The target was translation initiation factor IF-3 from Bifidobacterium, possibly a single domain of it.

Target sequence: MRIGVIISDEPRINDEIRVSQVRLIGPNGEQVGVIATSVALNLAKEANLDLVEVAPNAKPPVAKLIDYGKFKYNEKIKAREGTVVIRAPRKSRRSASA

Starting binder sequence: PSLRERLEAAVARLLARLLRAIKRSGGKSQELKRALARVADVGLRIVQSDDLGEIRRLIRELEGETREFVRIYRRIMAAQ

All structures and effects on binding described here were predicted by computer, and none was measured.

## Candidate 1

Editing the binder's leucine 19 to isoleucine and glutamate 63 to arginine was predicted to strengthen binding. In the first helix, Leu19 had rested against the target's Pro27, Glu30 and Leu43. Ile19 kept Pro27 and Leu43, suggesting that its branched shape suited these nonpolar partners. Position 63, in the third helix, had no steady target contact before or after, and the contacts did not clearly explain the gain. This candidate became the template, the design on which further edits were made.

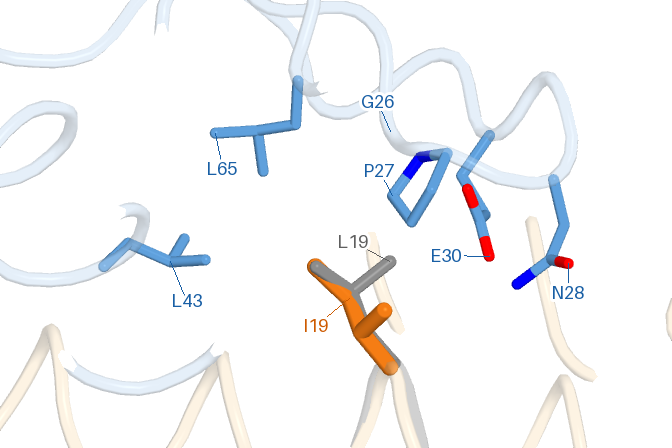
Leucine 19 to isoleucine near the target's Pro27, Glu30 and Leu43, with the old side chain gray, the new one orange and target residues blue. Throughout, dashed lines are the polar contacts of just the one model drawn; a bond that most other predictions lack is treated as absent in the text.

## Candidate 2

With leucine 15 changed to alanine and glycine 27 to alanine, the binder was predicted to bind far worse. No reliable complex emerged. Leu15, in the first helix, had packed against the target's Leu43, while Gly27, in a loop, had grazed the target's Asn28. Alanine may have left a hydrophobic gap or restricted the loop. The template was retained.

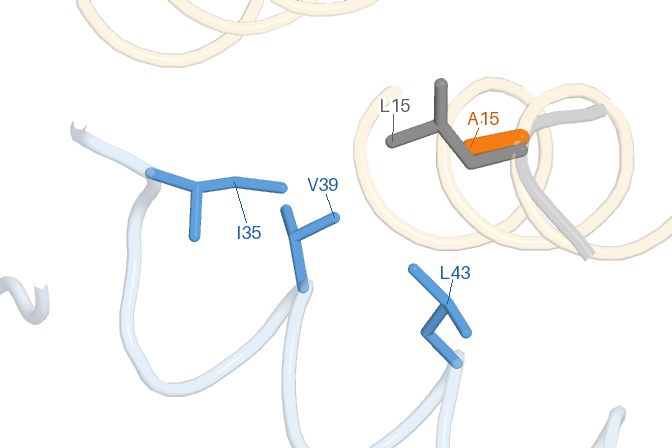
Leucine 15 to alanine, overlaid on the template's pose, with the target's Ile35, Val39 and Leu43.

## Candidate 3

The edits glutamate 8 to leucine and alanine 40 to isoleucine were predicted to be strongly deleterious, and the binding mode became uncertain. In the first helix, Glu8 had hydrogen-bonded to the target's Ser38 and leaned on Val39. A leucine side chain could not form that bond. In the second helix, isoleucine added bulk where Ala40 had just reached the target's Val32, possibly crowding it.

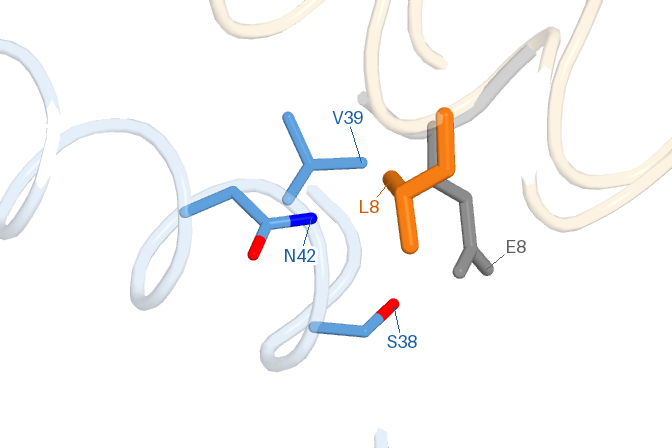
Glutamate 8 to leucine, superimposed on the template's pose, beside the target's Ser38, Val39 and Asn42.

## Candidate 4

Changing glutamate 8 to arginine and leucine 36 to tyrosine gave a much poorer predicted binder, with no dependable placement on the target. Arginine reversed the charge facing the target's Ser38. Tyrosine put a large ring in the second helix, where Leu36 had lain against the target's Glu30. Either could have disturbed the fit.

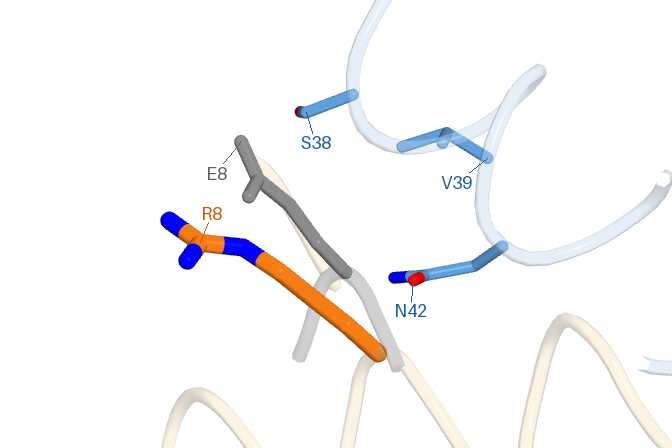
Glutamate 8 to arginine, with the target's Ser38, Val39 and Asn42.

## Candidate 5

A binder carrying leucine 15 to glycine and leucine 44 to phenylalanine was predicted to bind more weakly. Gly15 scarcely reached the target's Leu43. In the second helix, Leu44 had covered the target's strand residues Val34 and Ile35, whereas Phe44 met Gln21, Ile35 and Ala36. The binder's Ala16 also gained the target's Ala47, but the new packing apparently did not compensate. Since removing the Leu15 side chain cost less here than shortening it had in candidate 2, the loop edit may have contributed to that earlier loss.

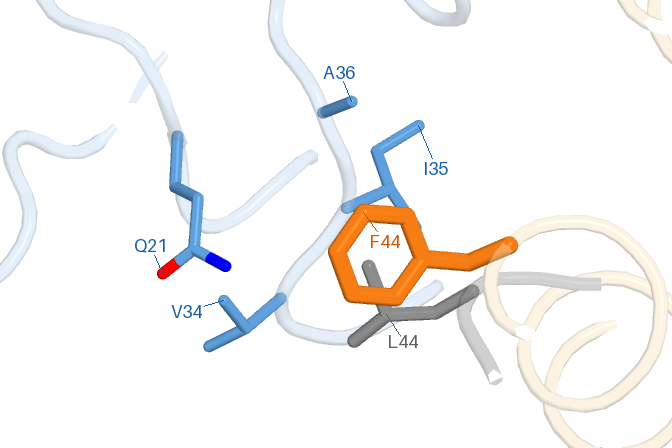
Leucine 44 to phenylalanine among the target's Gln21, Val34, Ile35 and Ala36.

## Candidate 6

Glutamate 8 to serine, together with alanine 37 to tyrosine, was predicted to weaken binding greatly. The complex could not be modelled with confidence. Serine was polar but perhaps too short to reach the target's Ser38. Ala37, in the second helix, had brushed the target's Gln31 and Val32, and there may have been no room for a ring.

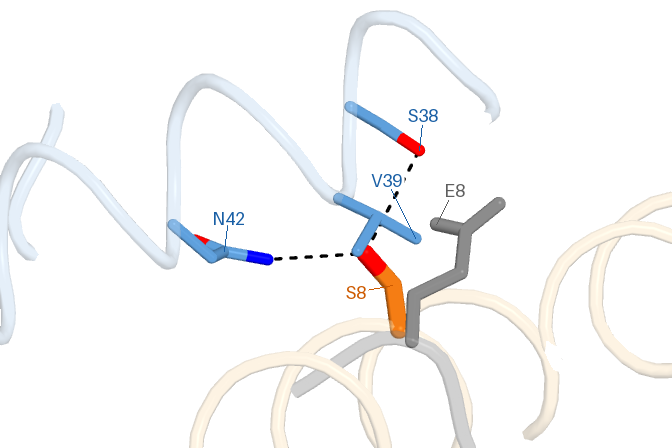
Glutamate 8 to serine, shown with the target's Ser38, Val39 and Asn42.

## Candidate 7

After the edits glutamate 8 to lysine and isoleucine 22 to phenylalanine, the binder was predicted to bind much worse. Its position on the target was unresolved. Lysine could not accept a hydrogen bond from the target's Ser38, and phenylalanine enlarged a first-helix side chain that already packed against the target's Glu30. Their separate effects were unknown.

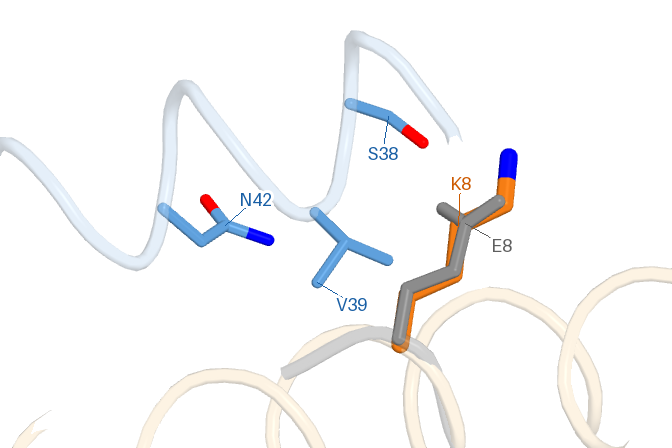
Glutamate 8 to lysine, placed on the template's pose, near the target's Ser38, Val39 and Asn42.

## Candidate 8

Editing lysine 23 to aspartate and alanine 37 to glycine was predicted to be beneficial. Lys23, in the first helix, had only skimmed the target's loop residue Asn28, but Asp23 hydrogen-bonded to it, a natural pairing of carboxylate and amide. Gly37 lightly touched the target's Gln31 and no longer reached Val32.

Elsewhere, the binder's Arg20 bonded to the backbone of the target's Glu46, Ala16 met the target's Ala47, and Lys33 met Asn28, while Leu44 left Val34. The edits together seemed to reseat the binder, and this candidate became the template.

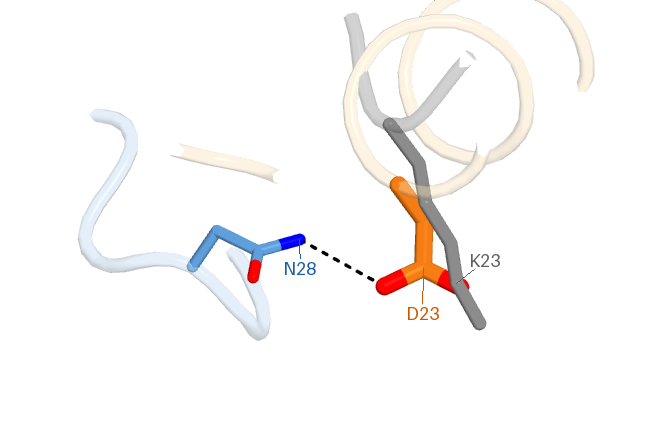
Lysine 23 to aspartate beside the target's Asn28.

## Candidate 9

Arginine 13 to asparagine and leucine 15 to tryptophan made a far poorer predicted binder, without a trustworthy bound structure. Arg13, in the first helix, had packed against the target's Glu46, and asparagine gave up both its reach and its complementary charge. Tryptophan may also have been too large for the space by the target's Leu43.

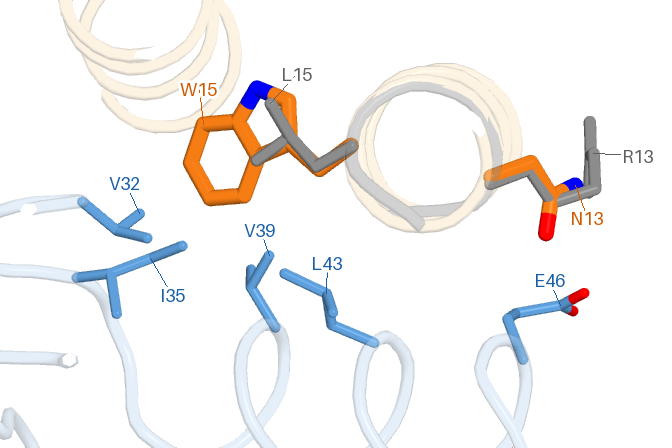
Leucine 15 to tryptophan and arginine 13 to asparagine, overlaid on the template's pose, with the target's Val32, Leu43 and Glu46.

## Candidate 10

The combination of aspartate 23 to leucine and leucine 44 to phenylalanine was predicted to bind far more weakly. Leu23 lost the hydrogen bond to the target's Asn28 and hardly touched it. Phe44 reached only the target's Ile35, as leucine had. The binder's Arg20 moved its backbone bond from the target's Glu46 to Ala47, where it also packed. The result fitted a role for Asp23, although phenylalanine 44 had now appeared in both this candidate and another poorer one.

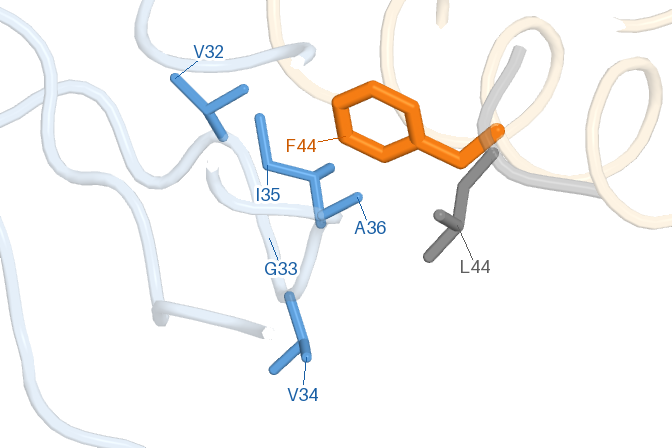
Leucine 44 to phenylalanine, with the target's Val32, Val34, Ile35 and Ala36.

## Candidate 11

Changing both arginine 20 to serine and glycine 27 to serine was predicted to be highly deleterious. Arg20, in the first helix, had reached the backbone of the target's Glu46, and Gly27 had grazed Asn28. Neither serine kept a steady target contact. New packing of the binder's Leu44 on the target's Val34, and of Val47 on Val39, apparently could not offset the lost bond or the altered loop.

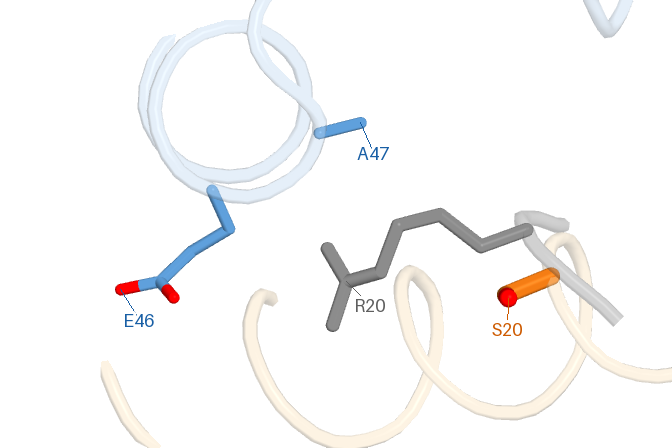
Arginine 20 to serine near the target's Glu46 and Ala47.

## Candidate 12

Glutamate 8 to aspartate with leucine 15 to phenylalanine was predicted to be about neutral. Asp8 kept the charge and packed against the target's Val39, as Glu8 did in this template, where neither showed the Ser38 bond. Phe15 retained the target's Leu43 and added Val32. The binder's Leu44 gained the target's Gly33, while Lys33 lost Glu30. Both edits appeared tolerable, unless their effects cancelled, and the template stayed unchanged.

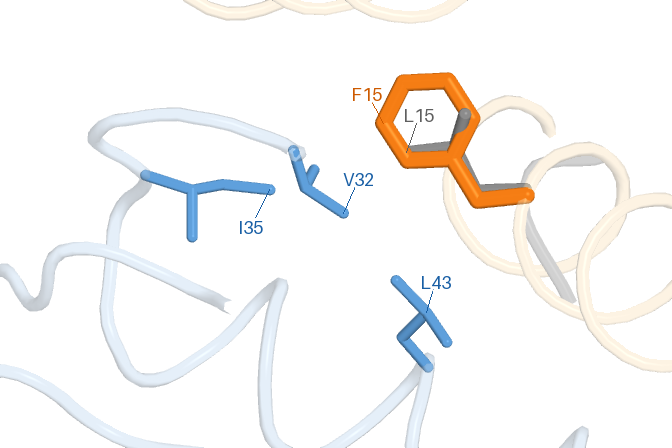
Leucine 15 to phenylalanine against the target's Val32, Ile35 and Leu43.

## Candidate 13

With isoleucine 19 edited to alanine and glycine 27 to phenylalanine, the binder was predicted to bind much more weakly, and no convincing complex formed. Alanine was probably too small to span the target's Pro27 and Leu43 as Ile19 had. Phenylalanine may also have crowded the loop facing the target's Asn28.

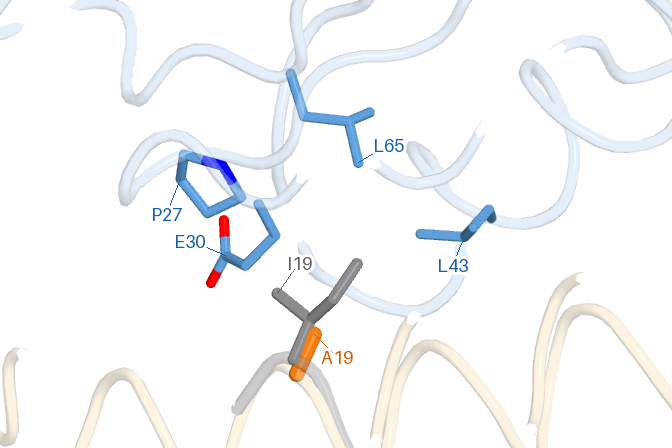
Isoleucine 19 to alanine, superimposed on the template's pose, with the target's Pro27, Glu30 and Leu43.

## Candidate 14

The edits alanine 16 to glutamine and glycine 27 to asparagine were predicted to weaken binding sharply. The docking geometry was left uncertain. Ala16 had sat against the target's helical Glu46 and Ala47, where a longer side chain could have held the helices apart. Every replacement of Gly27 so far had accompanied a large loss, hinting that the loop needed glycine's flexibility or small size.

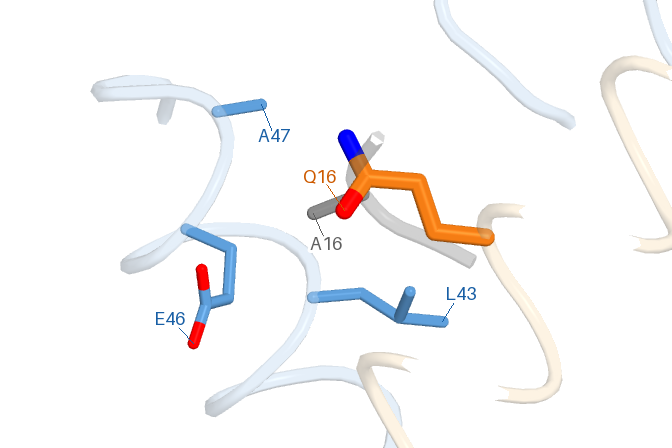
Alanine 16 to glutamine beside the target's Leu43, Glu46 and Ala47.

## Candidate 15

A binder with alanine 12 changed to glycine and leucine 44 to asparagine was predicted to bind more tightly. Ala12, in the first helix, had packed against the target's Asn42 and Leu43, whereas Gly12 only brushed these and Val39. Asn44 kept the target's Ile35 and added a hydrogen bond to the backbone of Ala36, which leucine's side chain could not make.

The binder's Val11 and Val47 came against the target's Val39 and Glu8 against Ser38, although Lys33 lost its packing on Asn28. Glycine may have allowed a closer approach while asparagine anchored the strand. This candidate became the template.

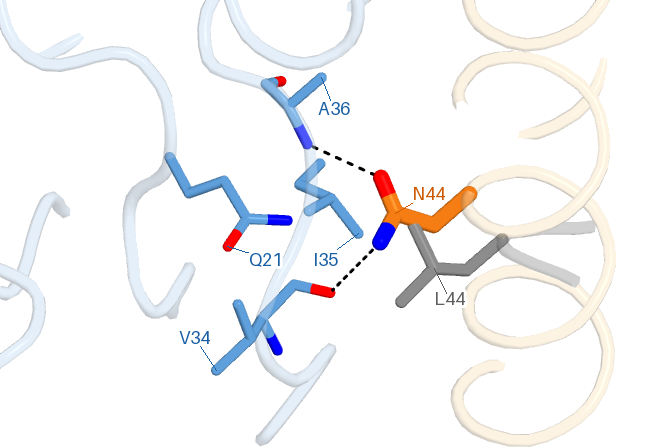
Leucine 44 to asparagine, with the target's Val34, Ile35 and Ala36.

## Candidate 16

Isoleucine 19 to valine and leucine 36 to arginine together were predicted to be severely deleterious, leaving no credible bound arrangement. Valine offered less surface to the target's Pro27 and Leu43. Arginine might have paired with the target's Glu30, but it replaced a leucine already packed there, and opposite charges did not ensure a fit.

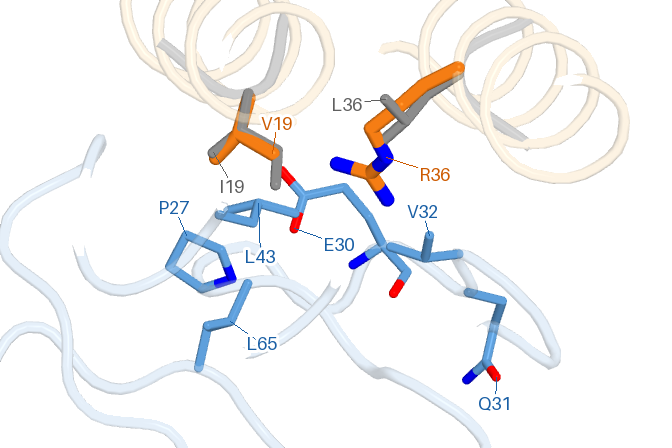
Isoleucine 19 to valine and leucine 36 to arginine, placed on the template's pose, with the target's Pro27, Glu30 and Leu43.

## Candidate 17

Editing glutamate 8 to valine and asparagine 44 to methionine produced a poorer predicted binder. Val8 still packed against the target's Ser38 and Val39 but lost the hydrogen bond to Ser38. Met44 spread over the target's Ile35, Ala36 and Val39 but lost the backbone bond to Ala36. The binder's Val11 also left Val39. Nonpolar contact seemed an inadequate replacement for these bonds.

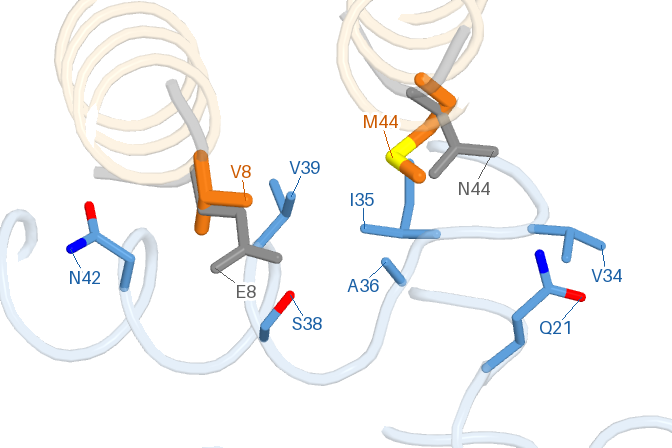
Asparagine 44 to methionine and glutamate 8 to valine, with the target's Ile35, Ala36, Ser38 and Val39.

## The resulting design

Candidate 15 was the best overall, a far better predicted binder than the start, with a confidently modelled interface. It carried Gly12, Ile19, Asp23, Gly37, Asn44 and Arg63.

Final binder sequence: PSLRERLEAAVGRLLARLIRAIDRSGGKSQELKRALGRVADVGNRIVQSDDLGEIRRLIRELRGETREFVRIYRRIMAAQ

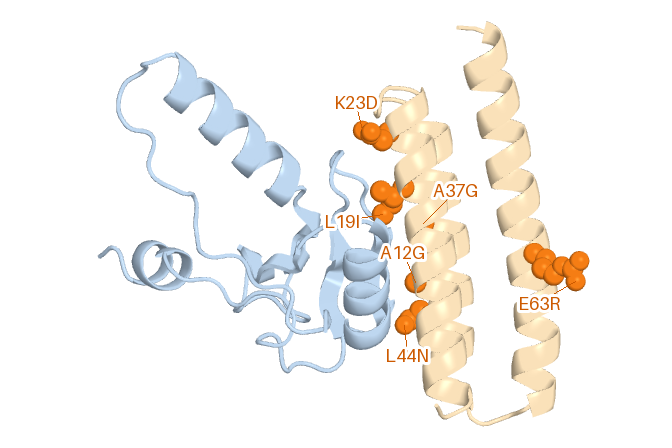
The whole final complex, with the target pale blue, the binder pale orange and side chains differing from the start as orange spheres.

Because edits came in pairs, preferences at single positions remained inferences. The predictions favored a nonpolar center: leucine, or possibly phenylalanine, at binder position 15 against the target's Leu43, isoleucine at 19 across Pro27 and Leu43, and valines at 11 and 47 against Val39. The binder's Ile22, Lys33 and Leu36 packed against the target's Glu30, and Arg13 against Glu46.

Around this center, the predictions favored hydrogen bonding: an acidic residue at binder position 8 by the target's Ser38, arginine at 20 for the Glu46 backbone, aspartate at 23 for Asn28, lysine at 33 for the Asn28 backbone, and asparagine at 44 for the Ala36 backbone. Small residues suited binder positions 12, 16, 37 and 40, as did glycine at 27. The changes to avoid were replacing those polar anchors with hydrophobic side chains, putting a positive charge at 8, shrinking 15 or 19, and adding bulk where the two proteins already lay close.